# Designing a minibinder against a DUF892 family protein

The site on this DUF892 family protein from Burkholderiaceae is a largely nonpolar stretch of helical surface, rich in alanine, leucine and isoleucine, with a few polar and charged groups among them. Such a surface offers few hydrogen bonds to steer a partner, so the chemical problem is to cover it closely without burying polar groups unpaired.

Target sequence: MGVDAIALLRTAYENLFFAAALVKRPSVIARLAGEDTNQRIKQAEAMLKDAQILAALTDADRERLQEFLRDTPAGNKSINAFEAAEIAEMTGVYQGAWRTFSLIAGHATLTTAGHAFSRNLLDLQFGPSFEHIEAAVGLARDCIQLGIEAVAPLFTVEQT

Starting binder, 90 residues: MSEMDDETFSLLVSFIVAMVSNVIEFAEDVEDDDDDDDDDDEDLIELLEEAIDDLTKIPGGKPPDDVPEEMLEVIEELREAIPVLRSRSS

All structures and binding effects described here were computed, not measured in a laboratory.

In the starting model, the binder's first helix lay along the site, with L12, F15, M19 and F26 each meeting several target residues. Its second helix rested near target I144 and I148. Each mutant was built on, and compared with, the current lead, initially the starting design. Mutations always refer to the binder.

## 1. T8S/A18G

T8S/A18G was predicted to be tolerated, leaving the lead unchanged. Binder T8 had rested against target L22 and I29, which serine, a methyl group smaller, only grazed. Position 18 remained at the fringe of target N15. Neither lost methyl appeared essential.

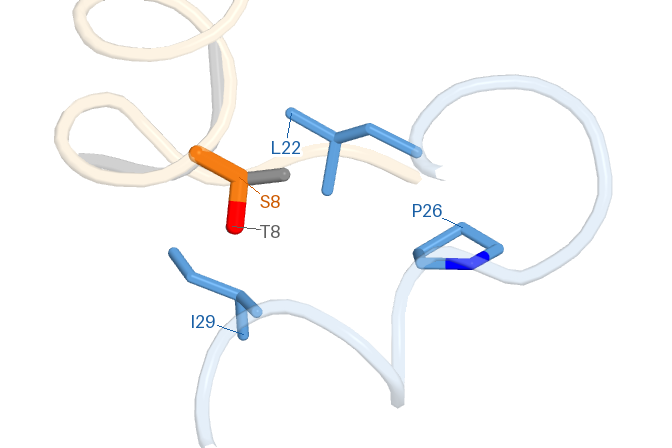
T8S near target L22, P26 and I29, with the old side chain in gray, the new one in orange and target residues in blue. These views use one predicted model apiece and draw its polar contacts as dashes; the description keeps to bonds found in a majority of the models.

## 2. A18M/E25N

Predicted binding was about the same with A18M/E25N, which was not kept. The longer methionine reached target N15, R40 and Q43, while binder N25 retained the contact with target L8 and added I53. Binder S14 also gained hydrogen bonds to target D36 and R40. More contacts did not translate into an advantage.

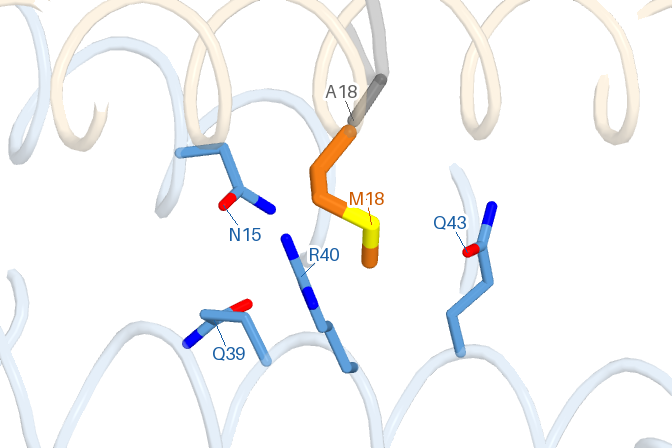
A18M beside target N15, Q39, R40 and Q43.

## 3. L12K/F26M/E50V

L12K/F26M/E50V was predicted to be severely damaging and was discarded. No reliable binding arrangement emerged, so only the old contacts offer clues. Binder L12 had sat among target A19, V23, V151 and L154, a costly place for a charged lysine. Binder F26 had covered target A5, L9, A136, V137 and A140, which flexible methionine might fill less well. Both seem likelier causes than the change at binder E50, which had only brushed target R141.

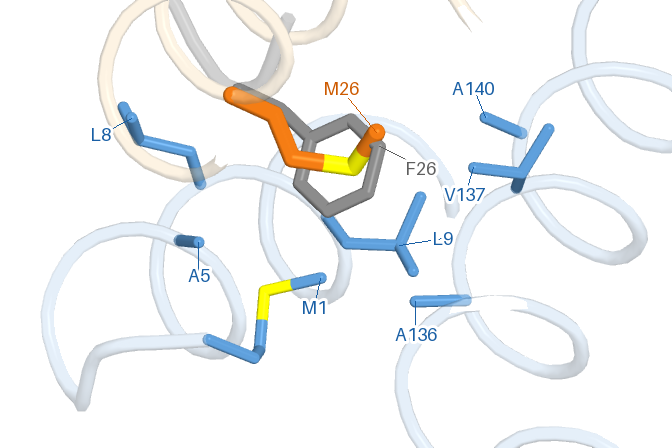
F26M with target M1, A5, L8, L9, A136, V137 and A140.

## 4. N22L/L47I

The N22L/L47I mutant was predicted to bind much like the lead, which stayed. Leucine at binder position 22 kept target T11 and A12 and added L8 and Q43. Branching closer to the backbone, binder I47 traded target A140 for I144 while staying against R141. Both positions apparently allowed some reshaping.

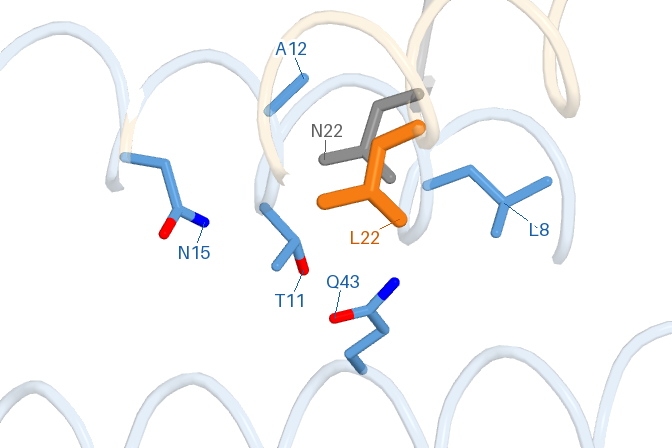
N22L among target L8, T11, A12, N15 and Q43.

## 5. A18I/M19L/D54S

A18I/M19L/D54S was also predicted to be tolerated, and was not carried forward. Binder I18 and S54 made firmer contact with target N15 and I148, respectively. Binder L19 preserved methionine's contacts with target A12, L16, C143 and I144 but missed G147, suggesting that a shorter nonpolar chain could do much the same job.

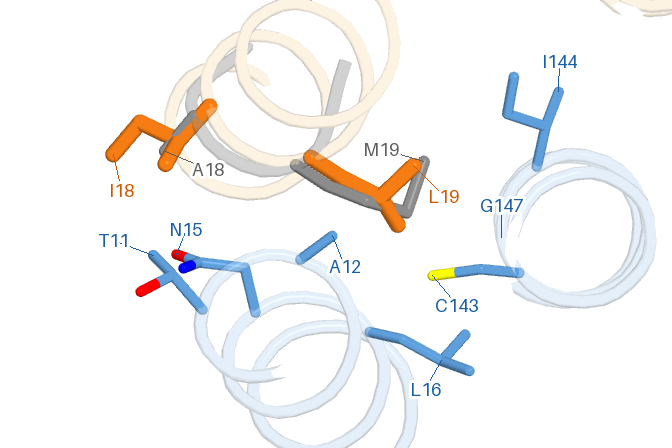
M19L and A18I with target T11, A12, N15, L16, C143, I144 and G147.

## 6. F15Y/D54F

F15Y/D54F was a better predicted binder and became the current lead. Tyrosine kept the phenylalanine's contacts with target N15, F18, A19 and L32, with no hydrogen bond evident for its hydroxyl. The larger change was at binder position 54, where an aspartate that scarcely reached target I148 became a ring lying against G147, I148 and V151. Covering this nonpolar patch plausibly helped, though neither mutation was tested alone.

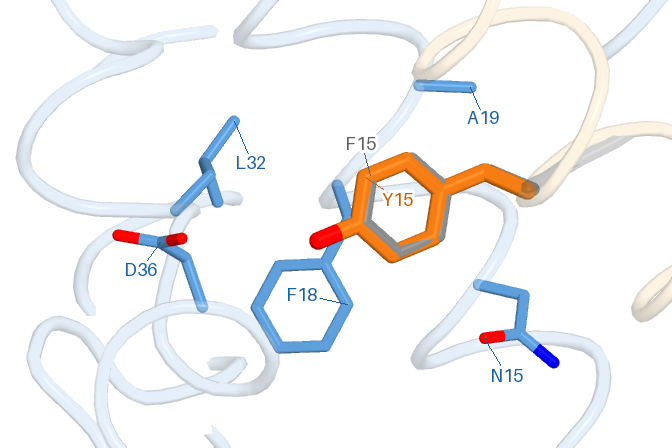
F15Y beside target N15, F18, A19, L32 and D36.

## 7. L11M/M19L

With L11M/M19L, predicted binding hardly moved, and the lead stood. Binder M11 met the same target residues as leucine had: L22, I29 and L32. Binder L19 kept target L16 and C143, lost A12 and I144, and gained N15. Leucine and methionine seemed roughly interchangeable here.

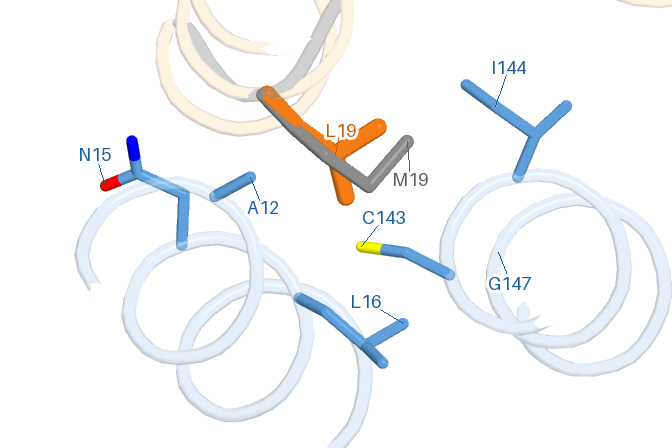
M19L with target A12, N15, L16, C143, I144 and G147.

## 8. S2N/L11V/G60S

S2N/L11V/G60S was predicted to be neutral and was set aside. The shorter binder V11 still met target L22 and I29 but no longer L32, a contact that therefore looked dispensable. Binder position 2 continued to skim target L154, now also P153, and position 60 stayed off the interface.

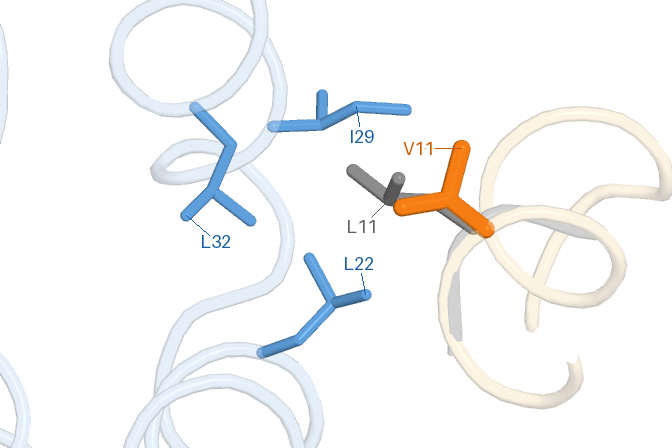
L11V near target L22, I29 and L32.

## 9. E7W/F26P/K57D

E7W/F26P/K57D was a far poorer predicted binder and was dropped, with no dependable model of the complex. Binder F26 had spanned target A5, L8, L9, A136, V137 and A140. Proline removes that ring and, lacking a backbone NH, tends to disrupt a helix, making it the chief suspect. However, bulky tryptophan replacing binder E7 beside target I29, or the charge reversal at binder K57 near target F155, could have contributed.

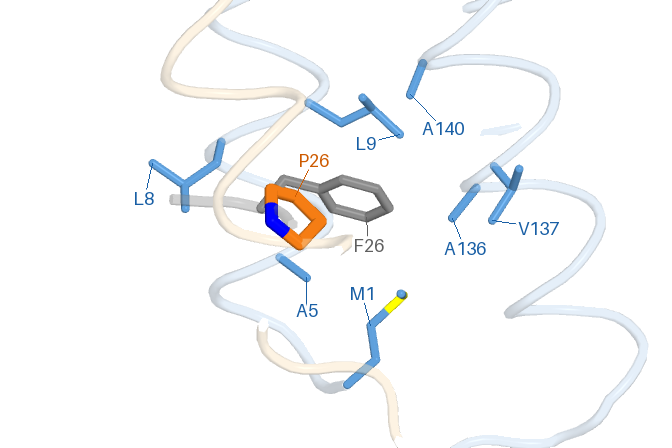
F26P with target M1, A5, L8, L9, A136, V137 and A140.

## 10. M1S/L12I

M1S/L12I was predicted to be advantageous and took over as the current lead. Binder L12 had contacted target A19 and V23, whereas isoleucine met L22, V23 and L154. Nearby, binder F9 regained target L154, and binder I16 and M19 settled against target G147, although binder F54 lost that contact. Position 1 merely gave up a glancing touch with target V157, so a better fit around I12 is the likelier, though unproven, explanation.

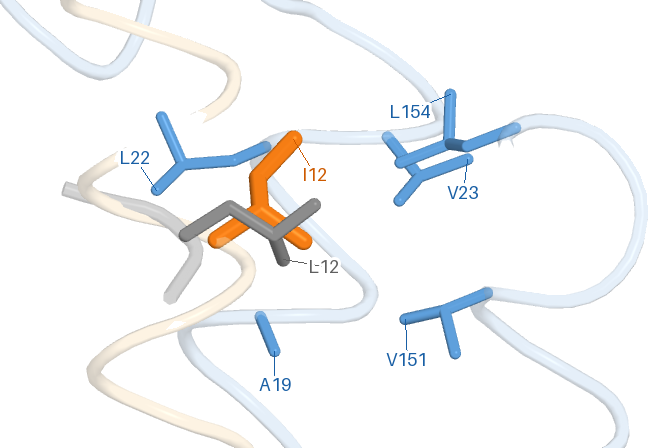
L12I among target A19, L22, V23, V151 and L154.

## 11. I12Y/D29N

Predicted binding was far poorer for I12Y/D29N, so the lead was retained. Tyrosine met target A19, V23 and V151 but lost L22 and L154. Its binder neighbors also lost ground, F9 parting from target L154 and I16 from G147 and V151. The large ring may have wedged the helix out of place, and a new salt bridge from binder E46 to target R141 did not compensate. Binder position 29 stayed marginal near target A5, but its lost charge may also have mattered.

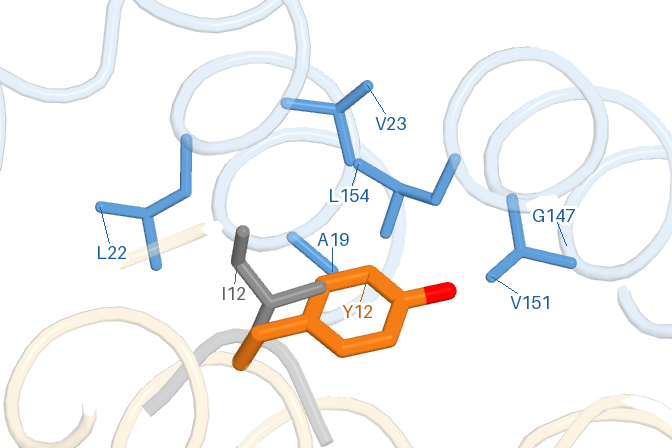
I12Y with target A19, L22, V23, G147, V151 and L154.

## 12. D36N/L55A

D36N/L55A was predicted to be damaging and was not adopted. Binder L55 had rested on target F155, which alanine was too short to reach, and binder M19 slipped from target L16 and G147. Binder position 36 only grazed target F130 before and after. Lost nonpolar support at position 55 is the more visible explanation.

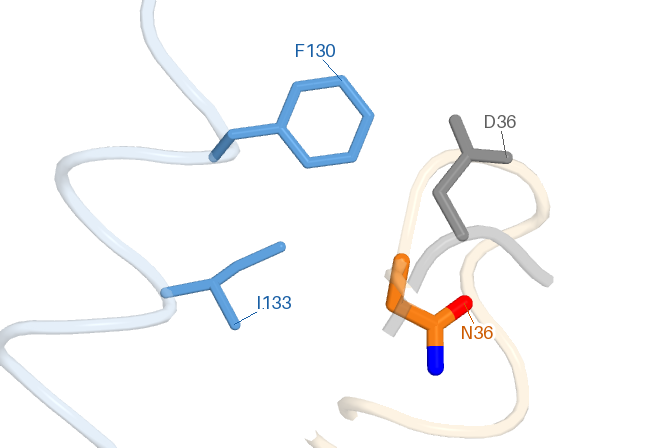
D36N near target F130 and I133, with the old binder laid onto the new pose.

## 13. Y15Q/D40F

The Y15Q/D40F mutant was a poorer predicted binder and went no further. Binder Q15 formed a hydrogen bond to target N15 and kept F18 and A19, but lost the ring's contacts with L22 and L32. Binder F40 lay against target V137 and A140, giving up both the aspartate's salt bridge to R141 and its unfavorable closeness to E134. Binder L44 meanwhile lost target A140 and R141. A hydrogen bond may have been poor payment for an aromatic surface, but the phenylalanine could share the blame.

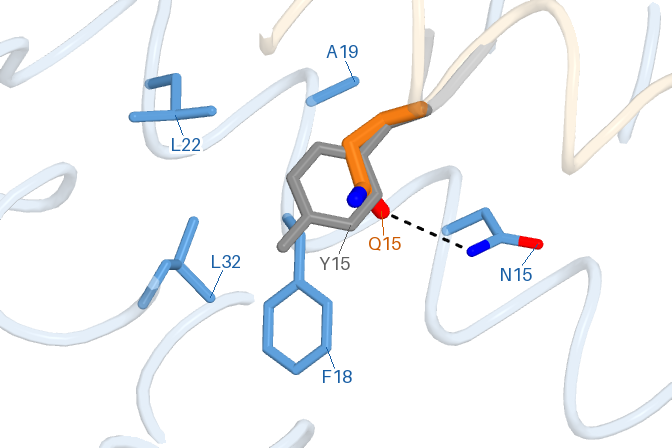
Y15Q beside target N15, F18, A19, L22 and L32.

## 14. V30L/D40I/L47I

V30L/D40I/L47I was a better predicted binder and became the current lead. Binder L30 reached target M1 more fully, and binder I47 added target Q145 to R141 and I144. Binder I40 only brushed target V137, but the aspartate's repulsion with target E134 was gone, and binder D41 took over the salt bridge to target R141. Relieving a charge conflict while keeping an ion pair may have helped, though the mutations cannot be credited separately.

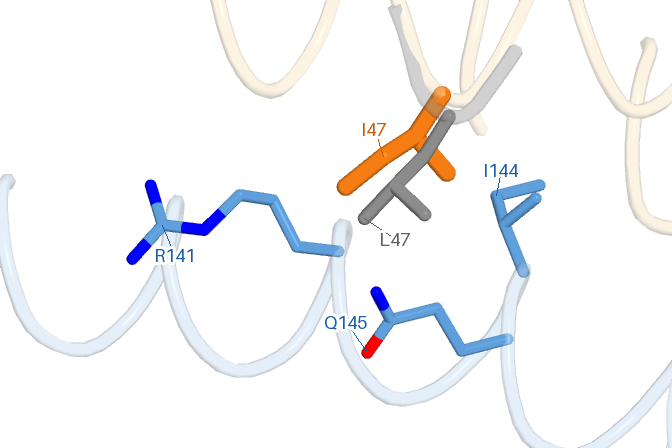
L47I against target R141, I144 and Q145.

## 15. D29N/D33N

Together, D29N/D33N were predicted to be damaging, and the lead stayed. Binder position 29 remained at the edge of target L8, now also A5, and position 33 had no lasting contact in either model, so direct contacts explain little. Elsewhere, binder D41 lost its salt bridge to target R141 and binder I12 lost target V151, hinting at an indirect effect.

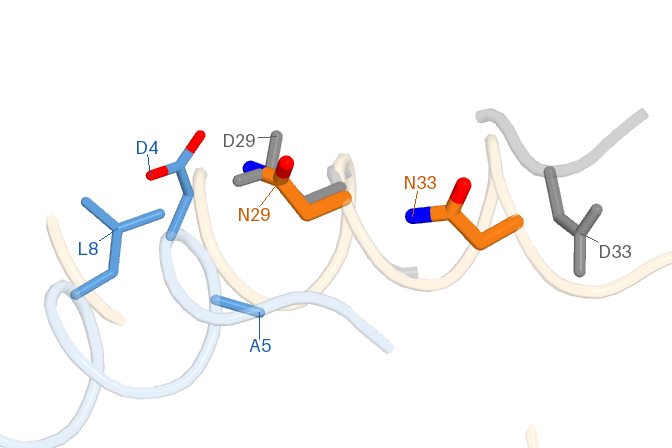
D29N and D33N near target D4, A5 and L8.

## 16. D29N/E46S/E50K

D29N/E46S/E50K was a much poorer predicted binder and was rejected. Binder N29 again skimmed target A5 and L8, S46 stayed off the interface, and K50 just reached target I148. Binder I12, I16 and M19 lost target V151, G147 and L16, respectively, although binder D43 gained a salt bridge to target R141. The mutated residues' own contacts do not account for so large a drop. Removing acids and adding a lysine may have disturbed the wider electrostatics.

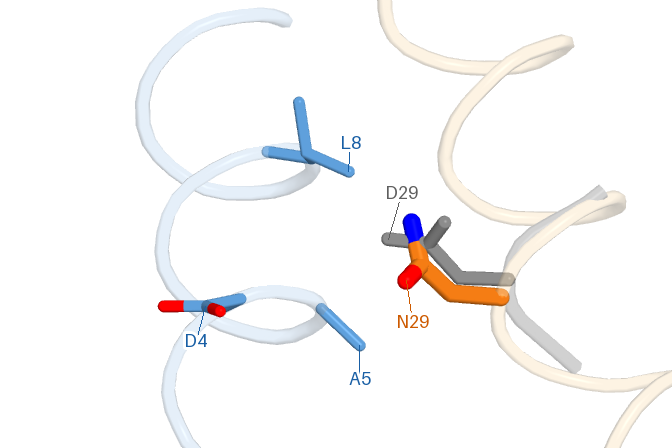
D29N near target D4, A5 and L8.

## The resulting design

The best design overall was mutant 14, which carried M1S/L12I/F15Y/V30L/D40I/L47I/D54F. It was a far better predicted binder than the start, with a confidently modelled interface.

Final sequence: SSEMDDETFSLIVSYIVAMVSNVIEFAEDLEDDDDDDDDIDEDLIEILEEAIDFLTKIPGGKPPDDVPEEMLEVIEELREAIPVLRSRSS

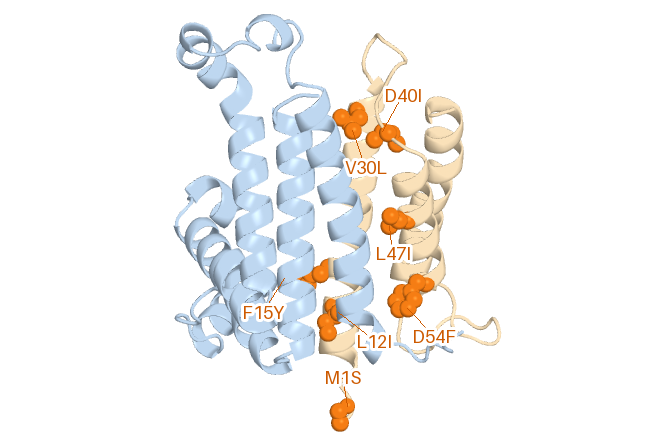
The whole final complex, with the target in pale blue, the binder in pale orange and side chains that differ from the start as orange spheres.

## What this target wants

The predictions favor a continuous nonpolar face on the binder's first helix. They favor a compact branched residue at position 12, against target L22, V23, V151 and L154, and an aromatic ring at 15, over target F18, A19 and L32. Methionine or leucine suited position 19, near target L16 and C143, and phenylalanine suited 26, spanning target A5, L9 and A140. Binder positions 8, 11, 18, 22 and 25 were more forgiving.

On the second helix, the models favor nonpolar side chains at 47, 54 and 55 along target I144, I148 and F155. In the preceding loop they favor an acid that pairs with target R141 without crowding E134.

They argue against lysine or tyrosine at binder position 12, glutamine at 15, replacing F26 and shortening L55. Every mutant containing D29N was also a poorer predicted binder, so that aspartate is worth keeping despite its slight contact. Because mutations always came in groups, each of these preferences remains an inference.